# Side-chain chemistry of a minibinder against a Barstar family protein

A surface that mixes carboxylates with exposed rings poses two chemical problems at once. Its nonpolar parts reward burial, while its acidic groups are costly to strip of water unless they receive a polar partner. The site studied here, on a Barstar family protein from Bacillales, was of this kind, with acidic helical segments bordered by loops bearing aromatic residues and prolines. A 63-residue minibinder with three helices was mutated against it, each trial starting from the best design so far. All structures and binding effects described here were predicted by computation, and none was measured.

Target sequence: MKMLDGILMLQEPYIHLLVGEQESFDEIAEKNSYATNNESEVFLTVIEGNNCITPEHLMKEFAKKLKFPNYFGENWAAFDECINDLDWLDSEKYVLFIRNSDKLLLQNEEFNVFVDILNSAINEWVSGREYDSFPTPPTPFHVVLHCEKENEEKLDSILSNKNINKFEKIQI

Starting binder sequence: MERLNKEEKYEARLKYLKEFVRMVVGDEGLAEEFIKKLEELEKEEIKELHFRVRYFRRRFMGR

Predicted starting complex, target first:
């Protein structure tokens, strides 16, 4: 099975949708976490979509898993600033696994805000930041989404209707 | 471009903050007083202030 080739590389696609059982997704995430555990330049974490039902819960989950600093205000502008900073992680490559992505902001119209911020962050990390106040070189930033089969059409439709980075879909 | 080390990051943040002070404080003498105060801050305070100024500029000044 050829899956997730290049999630540590500056290579499209940067967004990956894994469709299948949560157990299969968890095994894939654990395999990749183990493979990168002794690489200080790689930061890999797992976000739980069931902990992200509301904007408040989403910001707490991301703050916990991405170790946002104590001065993080729990609002979208501060979230945008933090996801584009990540200086405290001291890493050179990022992989963000999001389990149960179809549950993230499920009954909330702010899902589009989240997607826009995440997609923009991917673009900035991958392209690099040369000016302003804090330059960063082109940096791999990959997002691996998960949903179970019964939610595939819904999530696929939502992602396809956004003007986001090209994504691949993999049955697991 | 190479990644910045810790000291280079501090200097970049400090430079950004100095430029911001000069931009918003018209009086050069007063601006230099504020810049001296910035140079007295701890590195962690500079990181937080840099974050807050960037957040403010993005949100309120149209970046």
């Amino acid at each position: 099975m050829k899956m997730l080739d290049g999630i540590l590389m500056l290579q499209e696609p940067y967004i990956h949708l894994l469709v299948g059982e949560q157990e299969s997704f968890d095994e894939i995430a654990e395999k990749n976490s183990y493979a990168t555990n002794n690489e200080s330049e790689v930061f890999l974490t797992v976000i739980e979509g069931n902990n992200c039902i509301t904007p408040e819960h989403l910001m707490k989950e991301f703050a916990k898993k991405l170790k946002f600093p104590n001065y993080f205000g729990e609002n979208w502008a501060a979230f945008d600033e933090c996801i584009n900073d990540l200086d405290w992680l001291d890493s050179e490559k990022y992989v963000l696994f999001i389990r149960n992505s179809d549950k993230l902001l499920l009954q909330n119209e702010e899902f589009n805000v989240f997607v826009d911020i995440l997609n923009s962050a991917i673009n900035e990390w991958v392209s690099g930041r040369e000016y302003d106040s804090f330059p960063t070189p082109p940096t791999p930033f990959h997002v691996v989404l998960h949903c179970e089969k019964e939610n595939e059409e819904k999530l696929d439709s939502i992602l396809s209707n956004k003007n986001i980075n090209k994504f691949e879909k993999i049955q697991i | 471009m190479e990644r910045l080390n810790k000291e280079e990051k501090y200097e970049a943040r400090l430079k950004y903050l100095k430029e911001f002070v000069r931009m918003v404080v018209g009086d050069e003498g007063l601006a230099e007083e504020f810049i001296k105060k910035l140079e007295e801050l701890e590195k962690e305070e500079i990181k937080e202030l840099h974050f807050r100024v960037r957040y403010f500029r993005r949100r309120f000044m149209g970046r």

The starting design could not be placed on the target with confidence. Mutations always refer to the binder.

## Trial 1. R3Q and K47T

The predicted outcome of R3Q with K47T for engagement of the target was a loss. The pair removed positive charges from the binder's N-terminal loop and third helix, plausibly a drawback near an acidic surface. Neither design had a reliable placement, however, so no contact could explain the result. Both mutations were discarded.

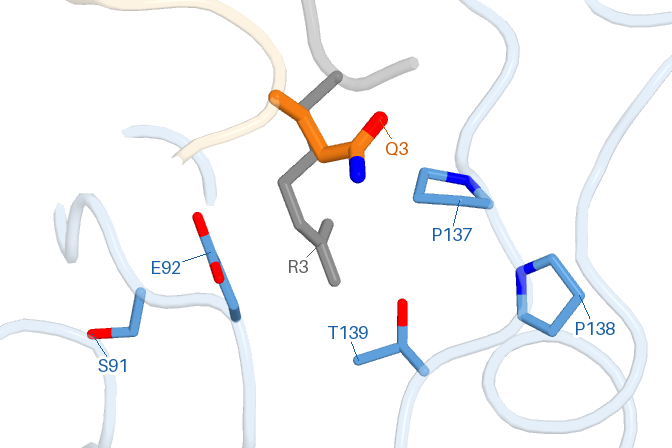
R3Q near target S91, E92 and P137–T139, with the old side chain gray, the new one orange and target residues blue. In every panel, a dashed line is a polar contact in that particular model; the text follows the consensus of the predictions, so the two can differ.

## Trial 2. R59M

With R59M, the binder was predicted to bind about as well as the starting design. A flexible, nonpolar side chain replaced a charged one late in the third helix, but the binding mode remained unresolved. The mutation was not kept.

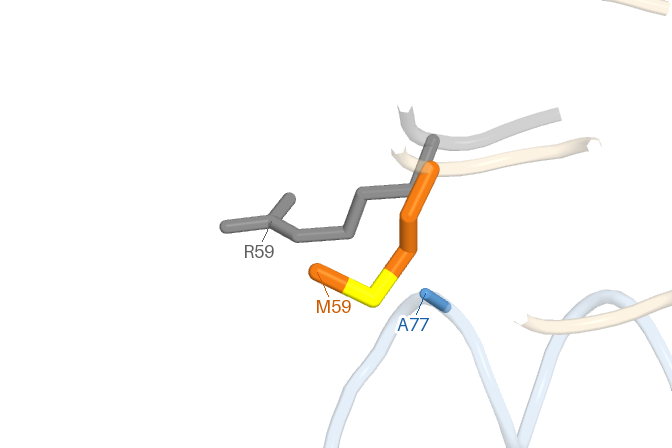
R59M and target A77.

## Trial 3. K9I and R13L

Once K9I and R13L were made, the modelled interaction was undermined. Basic residues one turn apart on the first helix became aliphatic. The position of the binder stayed uncertain, leaving no structural explanation, and the starting design was retained.

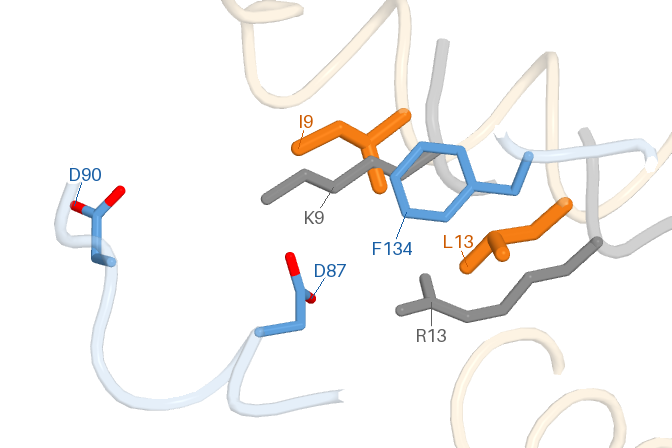
K9I and R13L with target D87, D90 and F134.

## Trial 4. K9R and R13Y

The K9R and R13Y variant was expected to bind more weakly than the starting design. It kept a positive charge at position 9 and put a phenol at position 13, again without a dependable binding mode. Like the previous variant it lacked R13, although neither isolated that change. It was set aside.

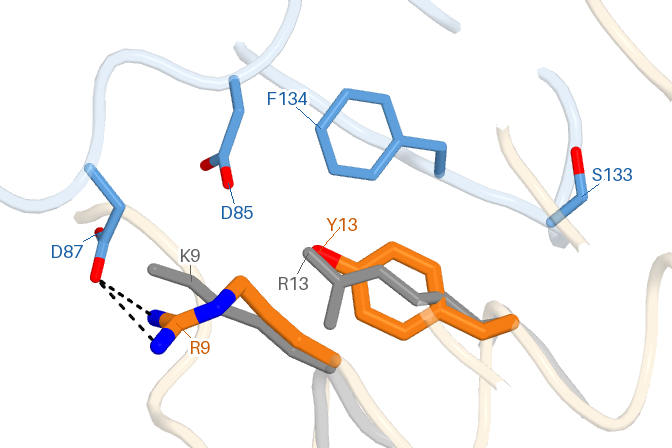
K9R and R13Y with target D85, D87, S133 and F134, the old binder being laid onto the new pose.

## Trial 5. Y16M and F51I

With Y16M and F51I present, the binder's predicted hold tightened greatly. A credible complex now appeared, in which binder M16, on the first helix, lay against target S133, and binder I51, on the third, met target D87 and W88. Exchanging rigid rings for smaller side chains may have let the helices settle onto the surface, though the credit could not be divided. This became the best design so far.

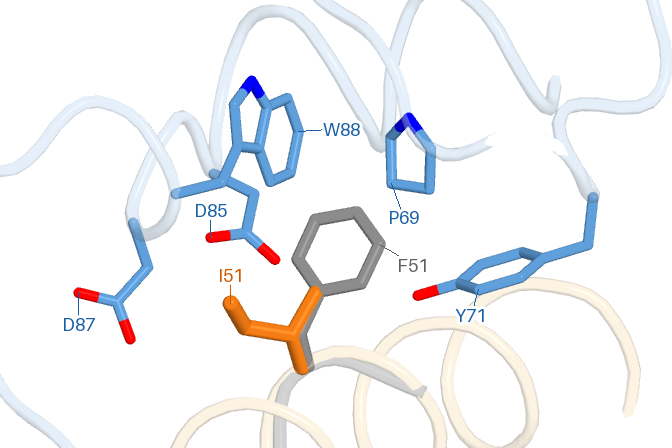
F51I with target P69, Y71, D85, D87 and W88, the old binder being laid onto the new pose.

## Trial 6. K47I

The computed effect of K47I on engagement was a large loss. Binder K47, in the third helix, had formed a salt bridge with target D90, and with isoleucine there the binder could no longer be placed reliably. An uncharged side chain cannot compensate a carboxylate, so the ion pair probably helped fix the orientation. K47 was kept.

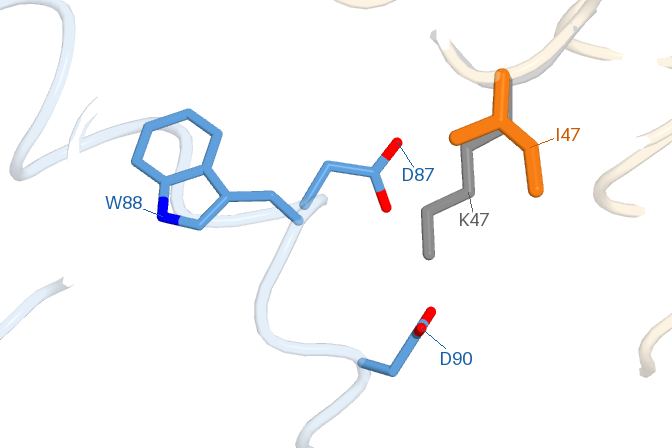
K47I with target D87, W88 and D90, the variant being laid onto the earlier design's pose.

## Trial 7. R59M

On the current background, R59M was predicted to make the binder bind more tightly. The arginine had rested against target A77 and A78, and methionine kept those contacts while also reaching target E81. Alanine methyl groups offer a charge no partner, so a flexible, nonpolar chain probably suited them better. The neutral result in trial 2 suggested that this benefit required an established binding mode. R59M was carried forward.

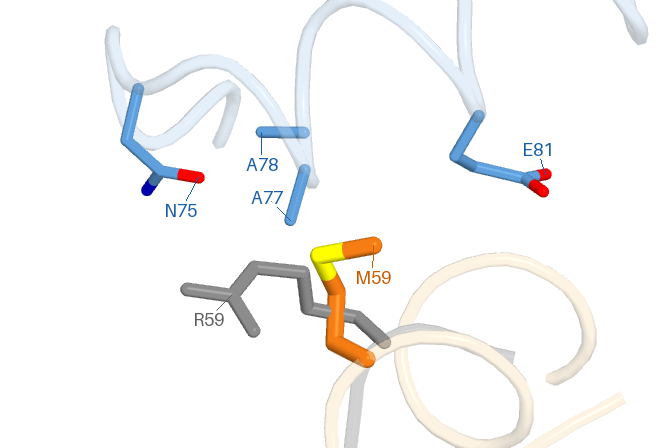
R59M with target N75, A77, A78 and E81.

## Trial 8. M1Q and K9V

After M1Q and K9V were introduced, the modelled interaction was severely weakened. Binder M1 had lain along target E130, P135, T136 and P137, and binder K9 against target F134, whereas the variant had no trustworthy placement. Glutamine is more polar than methionine, and valine lacks the reach of lysine, so either could have disrupted the grip on this loop. Neither was retained.

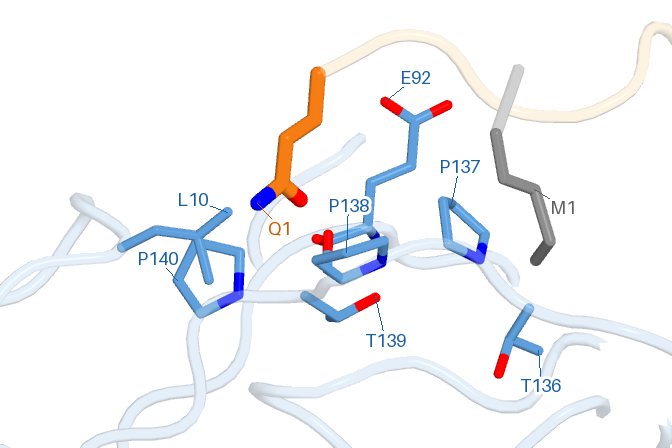
M1Q with target E92 and T136–P140, the variant being laid onto the earlier design's pose.

## Trial 9. I51R

The I51R variant was expected to bind far more weakly than the best design so far. Arginine still touched target W88 but left D87, reaching target P69 and Y71 and hydrogen-bonding to Y71 through the backbone. Meanwhile, binder R52 lost its own backbone hydrogen bond to that tyrosine. A long, charged side chain seemed ill suited to this ring-lined spot, despite the acids nearby. I51 remained.

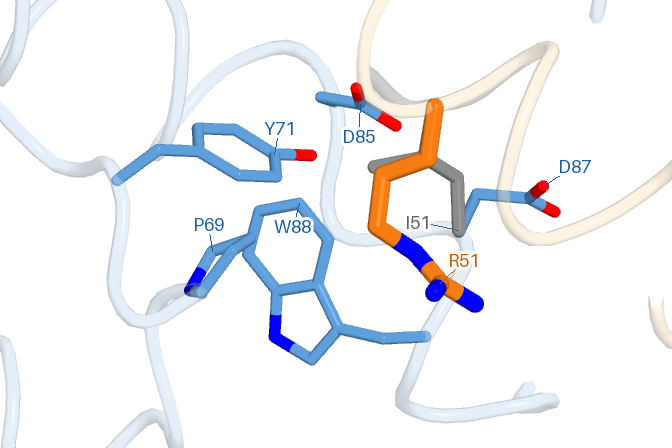
I51R with target P69, Y71, D85, D87 and W88.

## Trial 10. M16F

With M16F in place, the predicted hold stayed about the same. Phenylalanine met target S133 as methionine had, suggesting that the position tolerated either. Elsewhere, binder R3 gained a hydrogen bond to the backbone of target E92, binder R54 a salt bridge with target E81, and binder F56 a contact with target Y71. These brought no net benefit, and the mutation was not adopted in this trial.

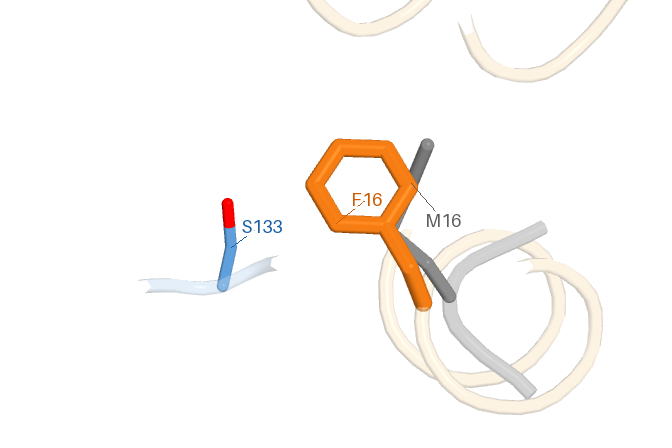
M16F and target S133.

## Trial 11. K9Y and I51N

The predicted result of K9Y with I51N was a large loss of engagement. Binder Y9 preserved the contact with target F134. Binder N51 stayed against target D87 but lost W88, and formed a backbone hydrogen bond to target Y71 as binder R52 lost its own. Binder M1 also left target E130, and new contacts from binder R3, L4 and K47 did not compensate. The resemblance to trial 9 pointed to polarity at position 51, but K9Y could not be excluded. Both were discarded.

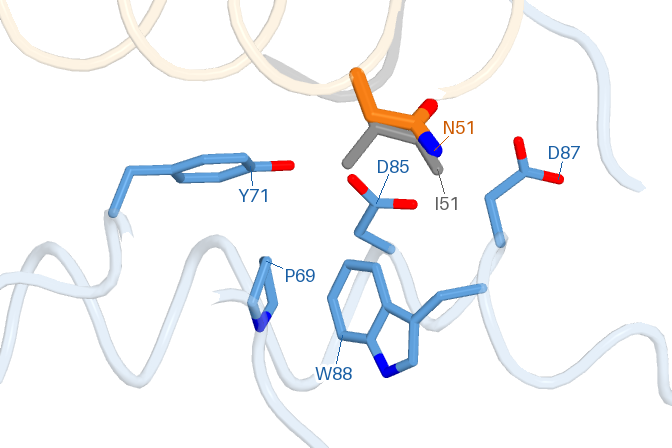
I51N with target P69, Y71, D85, D87 and W88.

## Trial 12. R3W and M16F

With R3W and M16F, the binder was predicted to bind more tightly. Binder R3 had touched target P137 and formed a salt bridge with target E92. Tryptophan gave up that ion pair but spread across target E92, W125, T136, P137 and T139, while binder L4 gained a contact with target P135. Binder F16 only grazed target S133. Since M16F alone had been neutral, the gain most likely came from the broad indole covering this partly nonpolar patch. Both mutations were carried forward.

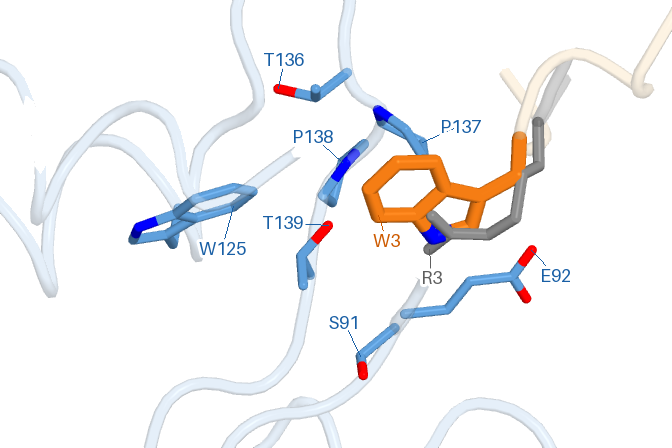
R3W with target E92, W125 and T136–T139.

## Trial 13. F34L and F60Y

Once F34L and F60Y were made, the computed interaction was weakened. Neither position, in the second and third helices respectively, touched the target consistently before or after. Binder K47 gained a hydrogen bond to the backbone of target D87, but binder W3 lost target E92 and W125, and binder M1 lost target T136. Altered packing within the binder may have shifted its N-terminus. The pair was not kept.

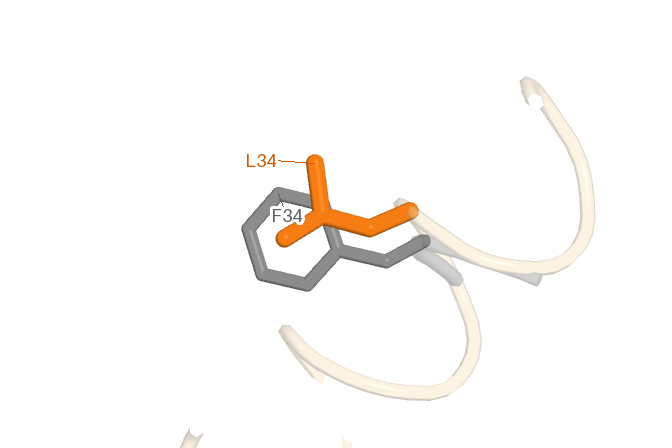
F34L, with no target residue close enough to be drawn.

## Trial 14. L4Y

The L4Y variant was expected to show weaker binding than the best design so far. Tyrosine met target P135 as leucine had, but binder M1 lost target T136 and P137, and binder K9 lost target F134. The larger ring apparently displaced its neighbours from the target loop, and L4 was retained.

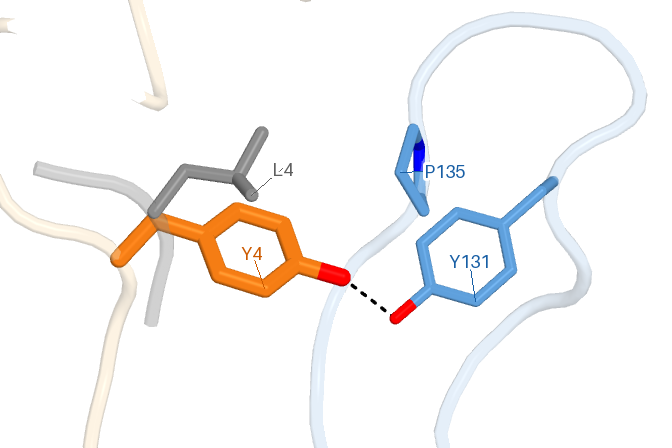
L4Y with target Y131 and P135.

## Trial 15. Y10F and R57K

With Y10F and R57K present, the predicted hold loosened. These conservative changes, in the first and third helices, fell at positions without persistent target contacts. Binder Y55 gained a contact with target E81 and binder R58 a salt bridge with target D132, yet binder M1 lost target T136 and P137, and binder W3 lost target W125. The contacts did not reveal why the N-terminus was affected. Neither mutation was adopted.

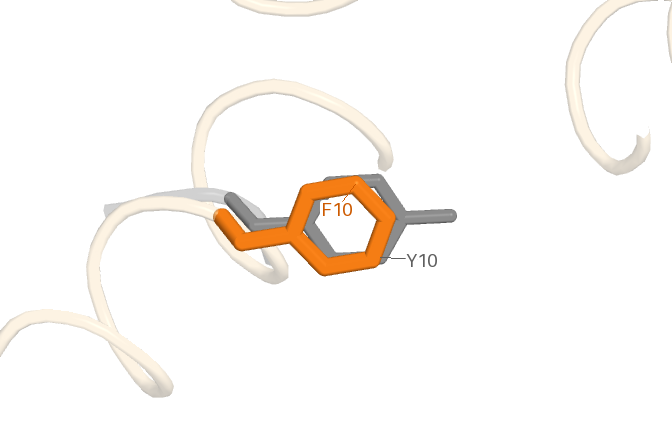
Y10F, with no target residue near enough to be drawn.

## Trial 16. R13S and M59L

The modelled outcome of R13S with M59L was a large loss. Binder R13 had paired with target D87 and lain against target F134, whereas serine lost the salt bridge and scarcely reached the ring. Binder L59 kept target A77 and A78 but not E81. Binder L4 and A12 also lost target P135 and F134, respectively, and new polar contacts from binder K47 and R54 did not offset the changes. Losing the arginine's dual role was a plausible cause, although the mutations were not separated. Both were discarded.

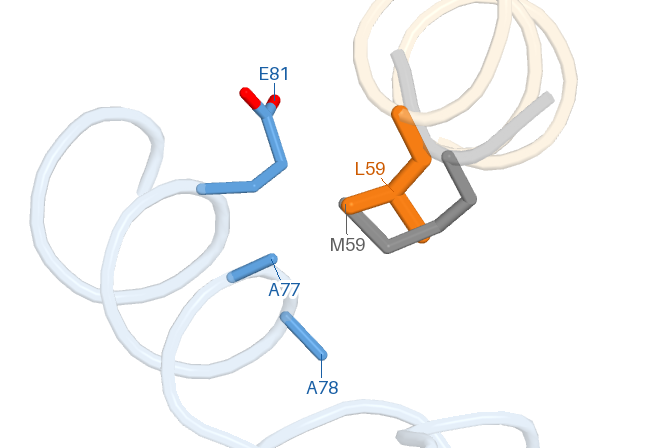
M59L with target A77, A78 and E81.

## The final design and what the target favors

The best design overall came from trial 12 and differed from the start by R3W, Y16F, F51I and R59M. It had a confidently modelled interface and was predicted to bind far better than the starting design.

Final binder sequence: MEWLNKEEKYEARLKFLKEFVRMVVGDEGLAEEFIKKLEELEKEEIKELHIRVRYFRRMFMGR

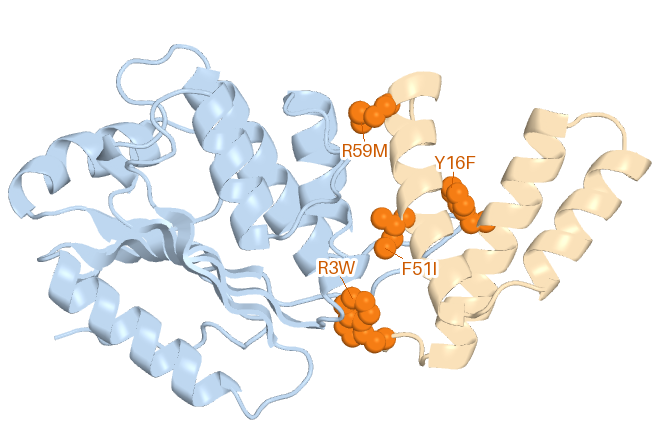
The final complex, with the target pale blue, the binder pale orange and side chains that differ from the start as orange spheres.

The predictions favored nonpolar side chains fitted to particular patches: tryptophan at binder position 3 against target W125 and P137, isoleucine at 51 beside target W88, and methionine at 59 over target A77 and A78. Binder M1 and L4 covered the target's proline-rich loop, while binder K9, A12, R13 and H50 surrounded target F134. Position 16 accepted methionine or phenylalanine.

They also favored long, basic side chains facing the acids, with binder K47 paired to target D90 and, on less direct evidence, binder R13 to target D87. Binder R58 bridged target D80 and E81, binder R52 and Y55 hydrogen-bonded to target Y71, and binder E19 sat near the like-charged target D132, but none of these positions was varied.

The changes to avoid, by these predictions, were loss of the charge at 47, a charged and probably any polar residue at 51, and a bulky ring at 4. Paired mutations also argued for caution at 1, 9 and 13. Even conservative changes away from the interface were disfavored when they coincided with loss of the N-terminal contacts, and extra salt bridges elsewhere did not make up the difference.